# Nanobody variants against UPF0235 protein ENV53_11625

Target, from a Candidatus Aminicenantes bacterium: MKKIRSEAETLLFKVRVKTKSSRPGVEVLGNDELLVRVRAAPERGQANEELCQLLARYFNRPRQAVTIISGVTSSSKRVVIEGVESASKPASGGKK

Starting nanobody, numbered sequentially: QVQLVESGGGLVQAGGSLRLSCAASGSTEGLKLMGWYRQAPGKQRDFLAVISSGGTAFYADSVKGRFTISRDNAKNTAYLQMNSLKVEDTAVYYCAAVLYSNPDKDYWGQGTQVTVSS

Predicted starting complex, target first:
Amino acid sequence: MKKIRSEAETLLFKVRVKTKSSRPGVEVLGNDELLVRVRAAPERGQANEELCQLLARYFNRPRQAVTIISGVTSSSKRVVIEGVESASKPASGGKK
Amino acid sequence: QVQLVESGGGLVQAGGSLRLSCAASGSTEGLKLMGWYRQAPGKQRDFLAVISSGGTAFYADSVKGRFTISRDNAKNTAYLQMNSLKVEDTAVYYCAAVLYSNPDKDYWGQGTQVTVSS
């Protein structure tokens, strides 16, 4: 019986956010750039929380692994996500 | 609660180097992220660098290759080595931290002035 070890990384993404979307989701724009559509209006607390929840689900991580480190009040943000396994890393142009 | 104290700022000539330190004290169990930001007068606060507890670092494009963030987890201290300094780097430099116990709470230091003269 072989022991399987998962590889996990901390990643940073530049994230562009579109609010008031009827089709929430995460779209990969490049190696470290994402477009995230959220249903919430741009009121800072609601859209940011939905953003973090969508990213957590996209990367199969708990909400606490996701941290906005810049651009809290901007549609252009930097987000750190801890513990991302290789299988969960985005492919170029992929959507989940 | 967590207190952050920056040190190592000052006056330096363009092309010079400076090393900033940020010591965290208090309830520092589980320091998740430590980072450096700066704010010049009349400008927004800018992200510079961030480092995870595992030592993974990320940089803003404007400082990549010139600045290096590091941390000593045993001392709960982060460092910013700044090389090839430019007049445009003149700003107040702030340390920030996030804990695993409350990832929605950011802790900030009071800032340290860095002035780069030509």

All structures were modelled, and every effect on binding was computed from those models rather than measured.

## S52R/Y100R

Binder S52, in CDR2, grazed target T10 and E82, while Y100, in CDR3, lay against E82 and hydrogen-bonded to it. Computed binding went down sharply, and the starting design remained the parent. The variant could not be placed reliably, so the nearby acid was evidently not enough to accommodate both arginines.

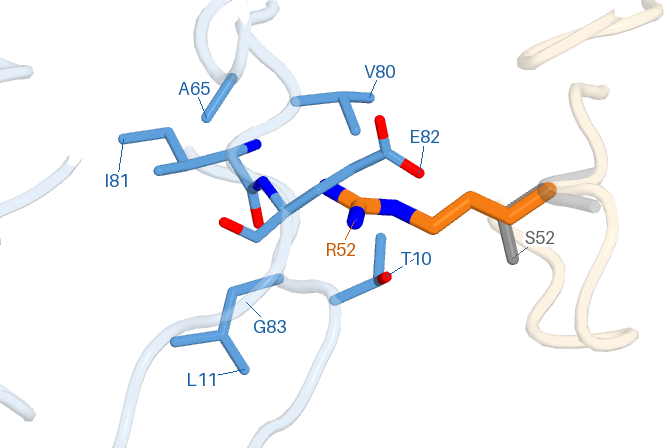
S52R overlaid on the parent's pose, with the old side chain gray, the new one orange and target residues, including T10 and E82, blue. In every panel, a dashed line is a polar contact in that particular model; only those that persist from model to model count as bonds in the text.

## S52K/T56I

Lysine at binder position 52 was paired with a replacement of CDR2 residue T56, which rested on target T10. The variant ranked worse. In a different pose, K52 hydrogen-bonded to target T67 and formed a salt bridge with E82, but I56 had no lasting contact. The new bonds may not have repaid the rearrangement.

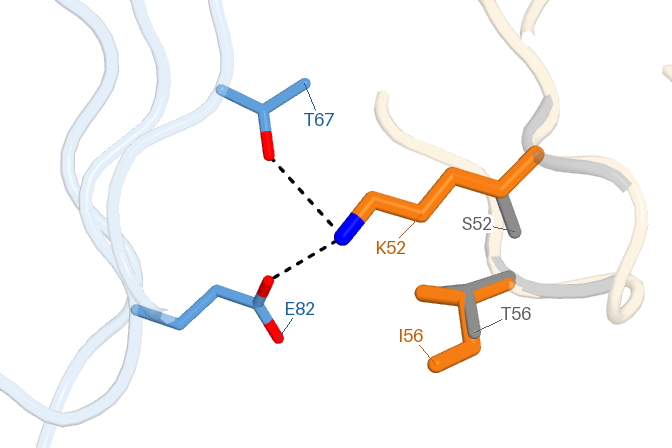
S52K/T56I near target T67 and E82, with the parent overlaid on the new pose.

## T56S/Y100F

These replacements removed a methyl group from binder T56, beside target T10, and the hydroxyl from Y100, beside target E82. Predicted binding was reduced. Both residues still touched their partners, but F100 could not hydrogen-bond to E82, a plausible cost that was not separated from the effect of S56.

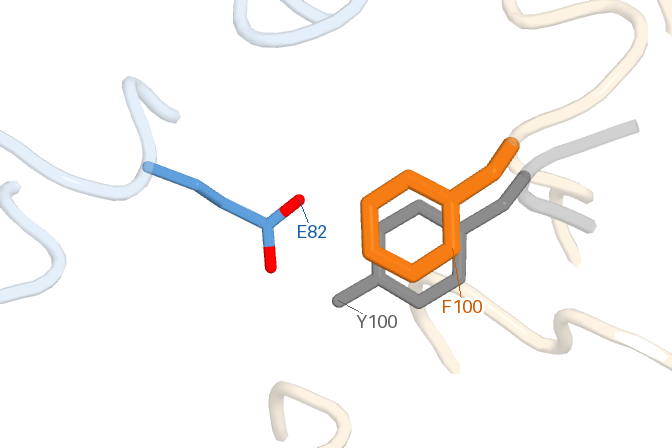
Y100F beside target E82.

## S53R

Binder S53, in CDR2, had no consistent contact with the target. Computed binding went up, and this variant became the parent. R53 made no lasting contact either, so the contacts did not explain the gain.

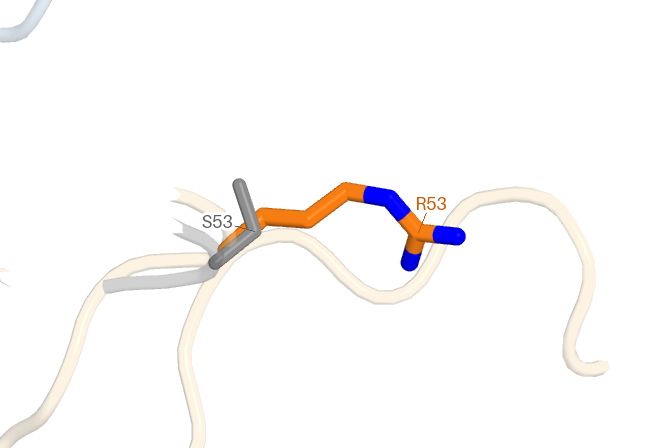
S53R, with no target residue near enough to be drawn.

## P103I/D104N

In CDR3, binder P103 only brushed target R63, Q64, V66 and T67. D104 formed a salt bridge with R63 but sat near the like-charged E49. The pair was predicted to improve binding and was carried forward.

I103 nestled against R63 and Q64, N104 hydrogen-bonded to R63, and binder framework residue F47 gained contact with target S70. A neutral amide probably suited this mixed-charge patch by engaging the arginine without repelling the glutamate, though fuller packing at 103 may also have contributed.

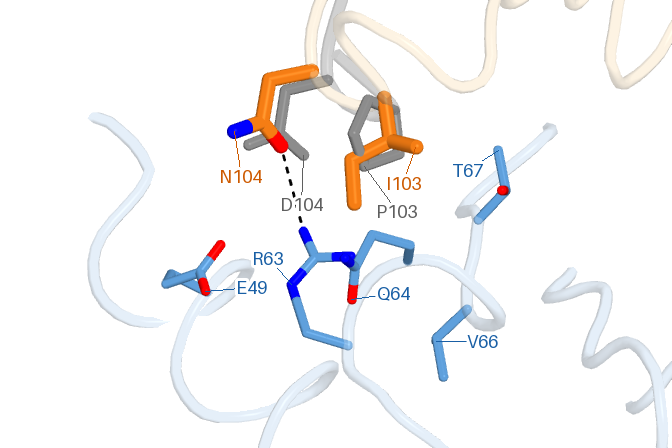
P103I/D104N near target E49, R63 and Q64.

## L33V

Binder L33, in CDR1, lay across the target strand residues T67 and V80. Shortening it was predicted to impair binding severely, so the parent stayed. V33 only skimmed T67, and the binder also lost the F47 contact with target S70 and a salt bridge from D61 to target K14. Valine was hydrophobic but apparently lacked leucine's reach.

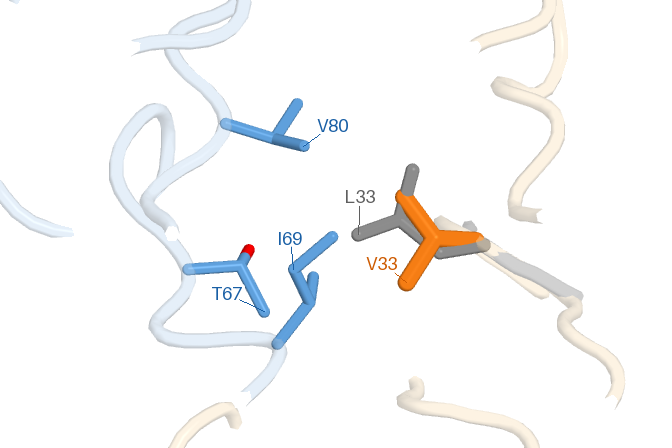
L33V facing target T67, I69 and V80.

## K32V/L33A

Binder K32, in CDR1, hydrogen-bonded to target T67 and the Q64 backbone, and lay against E82 in a salt bridge. It was replaced along with L33, the neighbor covering T67 and V80. This variant ranked far worse and had no dependable pose. The small side chains probably gave up both the polar network and the packing beside it.

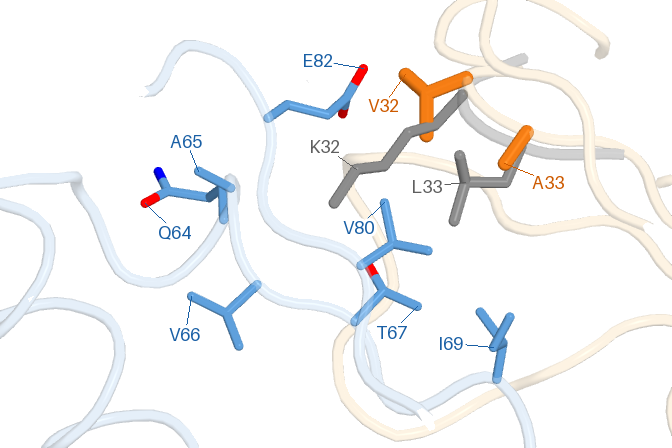
K32V/L33A overlaid on the parent's pose near target Q64, T67, V80 and E82.

## F58I

The ring of binder F58, in CDR2, covered target strand residues T10, L11 and L12. Computed binding fell steeply with isoleucine. I58 touched the same residues and binder F47 reached L12, but the F47–S70, D61–K14 and Y100–E82 links between binder and target were broken, the last losing its hydrogen bond. A broad, flat ring may have seated the binder better than a branched chain.

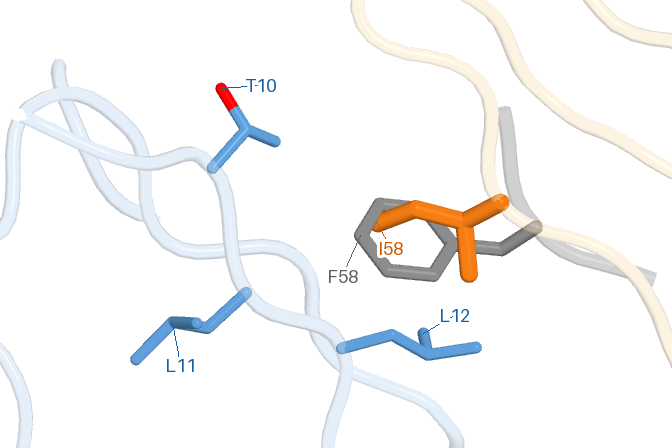
F58I against target T10, L11 and L12.

## K32L/L33M

Leucine replaced the binder lysine paired with target E82, and methionine replaced the leucine over T67 and V80. The combination was predicted to destabilize the complex greatly, and its pose was uncertain. Although the side chains stayed fairly large, L32 could supply neither lysine's charge nor its side-chain hydrogen bonds.

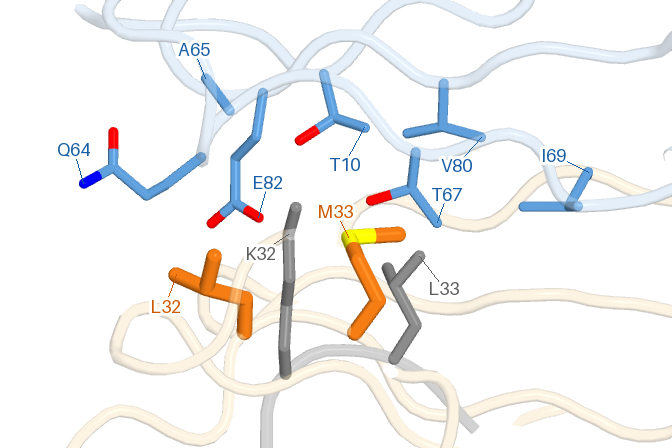
K32L/L33M near target Q64, T67, V80 and E82.

## K32H

Here binder K32, with its bonds to target Q64, T67 and E82, was replaced alone. Predicted binding was reduced. H32 still touched E82, but the salt bridge and hydrogen bonds were gone. Histidine, shorter and mostly uncharged, seemed a poor substitute for a flexible chain ending in a positive amine.

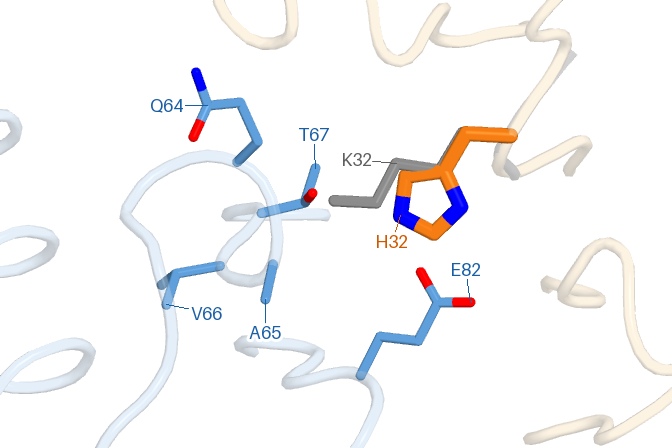
K32H near target Q64, T67 and E82.

## K32Y/L33N/T56Q

This variant changed binder K32, beside target E82, L33, over T67 and V80, and T56, against T10. It ranked far below the parent, with no reliable placement. Losing the charge at 32 and putting a polar amide at the hydrophobic position 33 were both plausible causes.

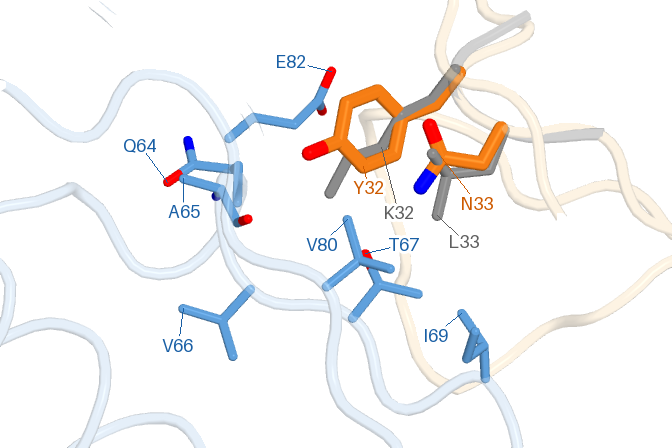
K32Y/L33N overlaid on the parent's pose near target T67, V80 and E82.

## K32Y/V98S

Tyrosine at binder position 32 was next combined with a replacement of CDR3 residue V98. Both original residues contacted target T67. Computed binding dropped heavily, and the model settled on no clear pose. The pair probably weakened polar and nonpolar contacts around the same threonine.

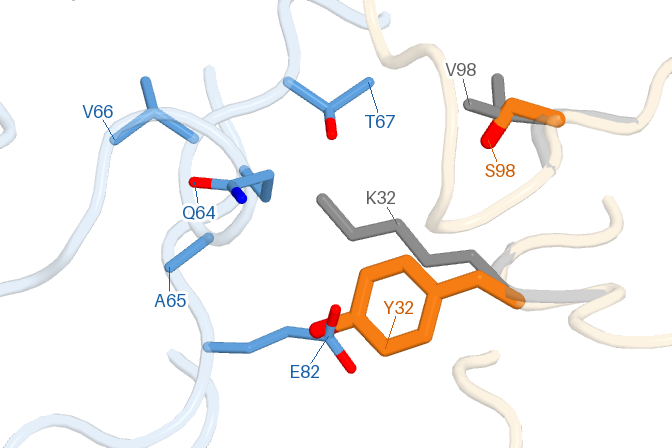
K32Y/V98S overlaid on the parent's pose near target Q64, T67 and E82.

## T56L/F58W/I103L

Binder T56 and F58 covered the target's T10–L12 stretch, while I103 met R63 and Q64. Replacing all three was predicted to impair binding severely. Larger side chains at 56 and 58 may have crowded the strand, but without a trustworthy pose the cause remained open.

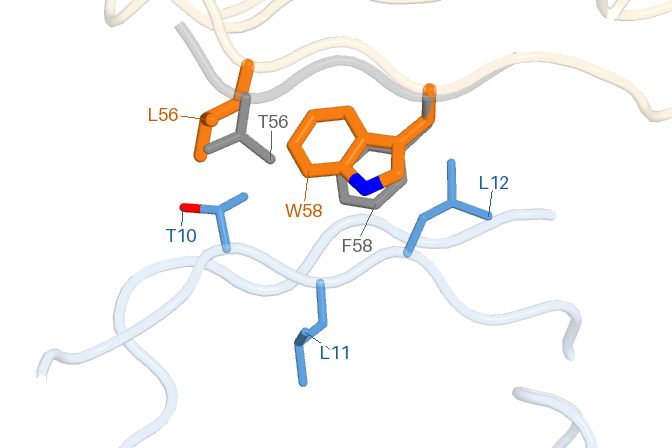
T56L/F58W near target T10, L11 and L12.

## K32E/F58G/N104S

These replacements affected binder K32, paired with target E82, F58, over T10–L12, and N104, bonded to R63. Predicted binding was greatly reduced, and no convincing pose emerged. Charge reversal beside E82 and removal of the ring were likely liabilities, which obscured any effect of S104.

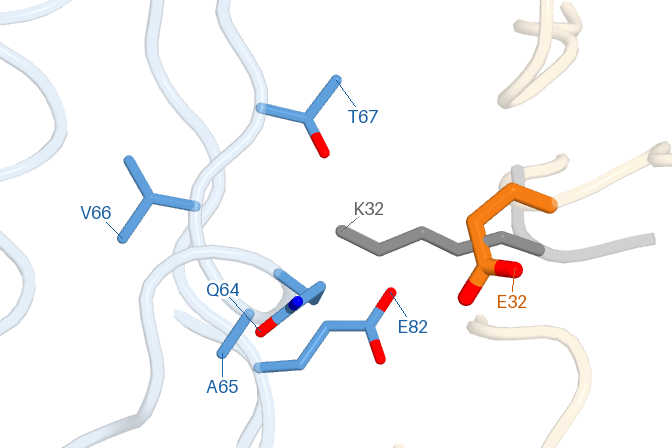
K32E near target Q64, T67 and E82.

## K32R/F58N

Arginine preserved the binder's positive charge beside target E82, while asparagine replaced the ring over T10–L12. The variant ranked much worse.

R32 kept the salt bridge and the T67 hydrogen bond but not the bond to the Q64 backbone, and N58 touched only L12. Binder L33 and F47 picked up target E82 and L12, respectively, while F47 left S70, V98 left T67 and Y100 lost its hydrogen bond. The resemblance to F58I suggested that losing the ring mattered, though arginine was not tested alone.

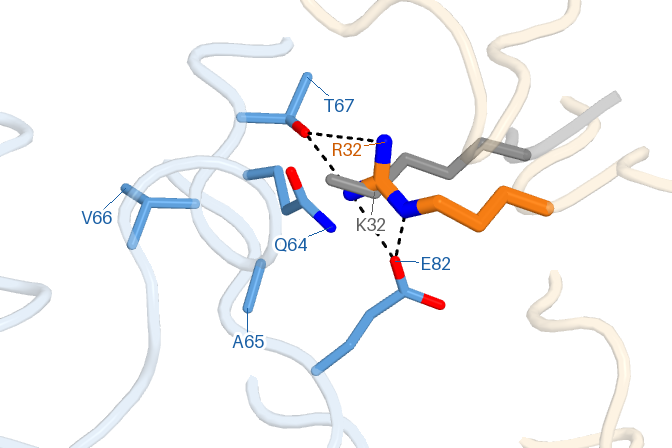
K32R near target Q64, T67 and E82.

## S101E/I103P/N104D

Binder S101, in CDR3, had no persistent target contact. Its replacement came with a return to the starting residues at 103 and 104, beside target R63 and Q64. Computed binding went down. E101 made no lasting contact, P103 touched only Q64, and D104 regained both the R63 salt bridge and its closeness to E49. This again suggested that an acid at 104 carried a cost.

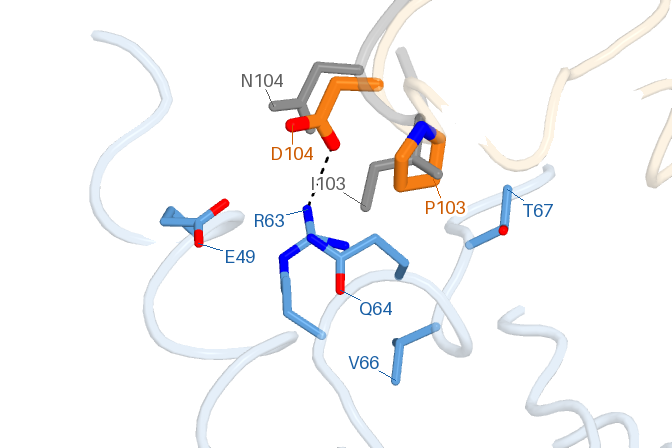
I103P/N104D near target E49, R63 and Q64.

## L33Y/N104K

Binder L33, over target T67 and V80, became aromatic, and N104, bonded to R63, became positive. The pair was predicted to destabilize the complex strongly.

The pose shifted. Y33 added contact with target I69 and a hydrogen bond to E82, and binder Y37 engaged S70 as F47 left it. However, binder K32 lost E82 and leaned on T67, while K104 left R63 for target G45. The bulky tyrosine may have displaced the K32 salt bridge, and R63 may have repelled the new lysine.

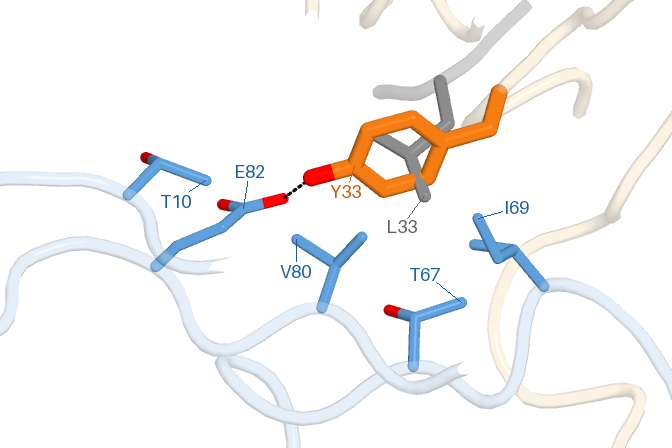
L33Y near target T67, I69, V80 and E82.

## I103P/N104S/D106F

Binder I103 and N104, which contacted target R63 and Q64, were replaced together with CDR3 residue D106, which had no regular partner. Predicted binding was improved, and the variant became the parent.

P103 touched Q64, S104 retained a hydrogen bond to R63, and F106 settled against target T67. Binder K32 gained a hydrogen bond to the target's A65 backbone, and F58 reached V80, although L33 lost V80 and the D61 salt bridge to target K14 disappeared. New ring packing alongside a neutral partner for R63 could explain the gain, but no replacement was isolated.

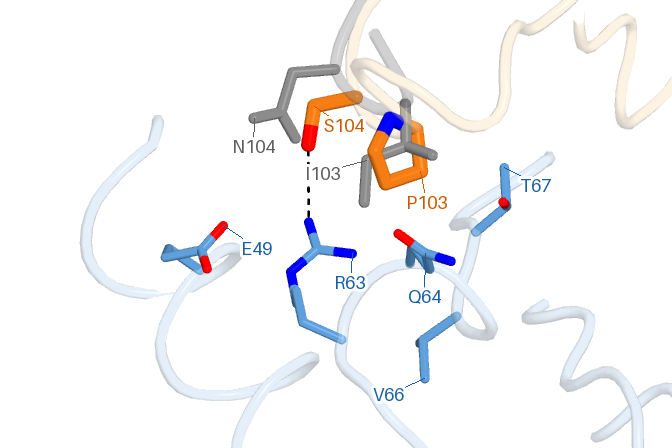
I103P/N104S near target E49, R63 and Q64.

## What the predictions favor

The best design carried S53R/D104S/D106F. It ranked far better than the start, with a confidently modelled interface.

Final nanobody: QVQLVESGGGLVQAGGSLRLSCAASGSTEGLKLMGWYRQAPGKQRDFLAVISRGGTAFYADSVKGRFTISRDNAKNTAYLQMNSLKVEDTAVYYCAAVLYSNPSKFYWGQGTQVTVSS

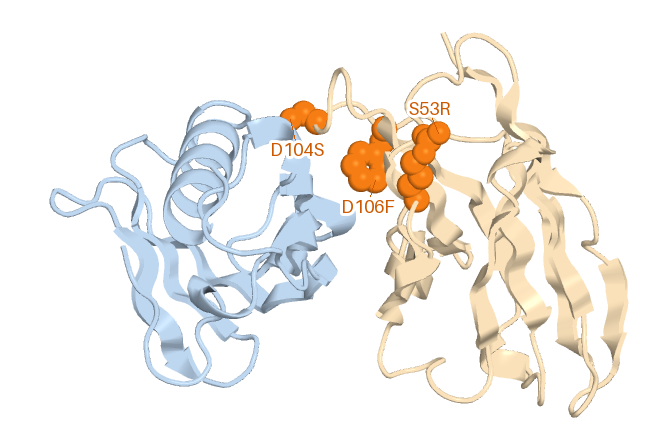
The final complex, with the target pale blue, the binder pale orange and side chains that differ from the start as orange spheres.

The predictions favored lysine at binder position 32, pairing with target E82 and bonding to the nearby backbone, with Y100 also hydrogen-bonding to E82. They favored leucine at 33, over target T67, and phenylalanine at 58, across T10–L12. Single replacements supported K32, L33 and F58 most directly. Binder Y37, F47 and V50 held target I69 but were never varied, while T56 and V98 added compact contacts with T10 and T67.

In CDR3, the preferred combinations placed a neutral hydrogen-bonding residue at 104, facing target R63 near E49, and the best added a ring at 106 against T67. Position 103 accepted proline or isoleucine, and arginine was favored at 53 for no evident structural reason.

Changes to avoid were removing the positive charge at 32, shortening L33 and losing the ring at 58. Long basic residues at 52 and charged residues at 104 also fared poorly, though only in combinations. Extra contacts were no guarantee of better predicted binding when they came with a displaced pose.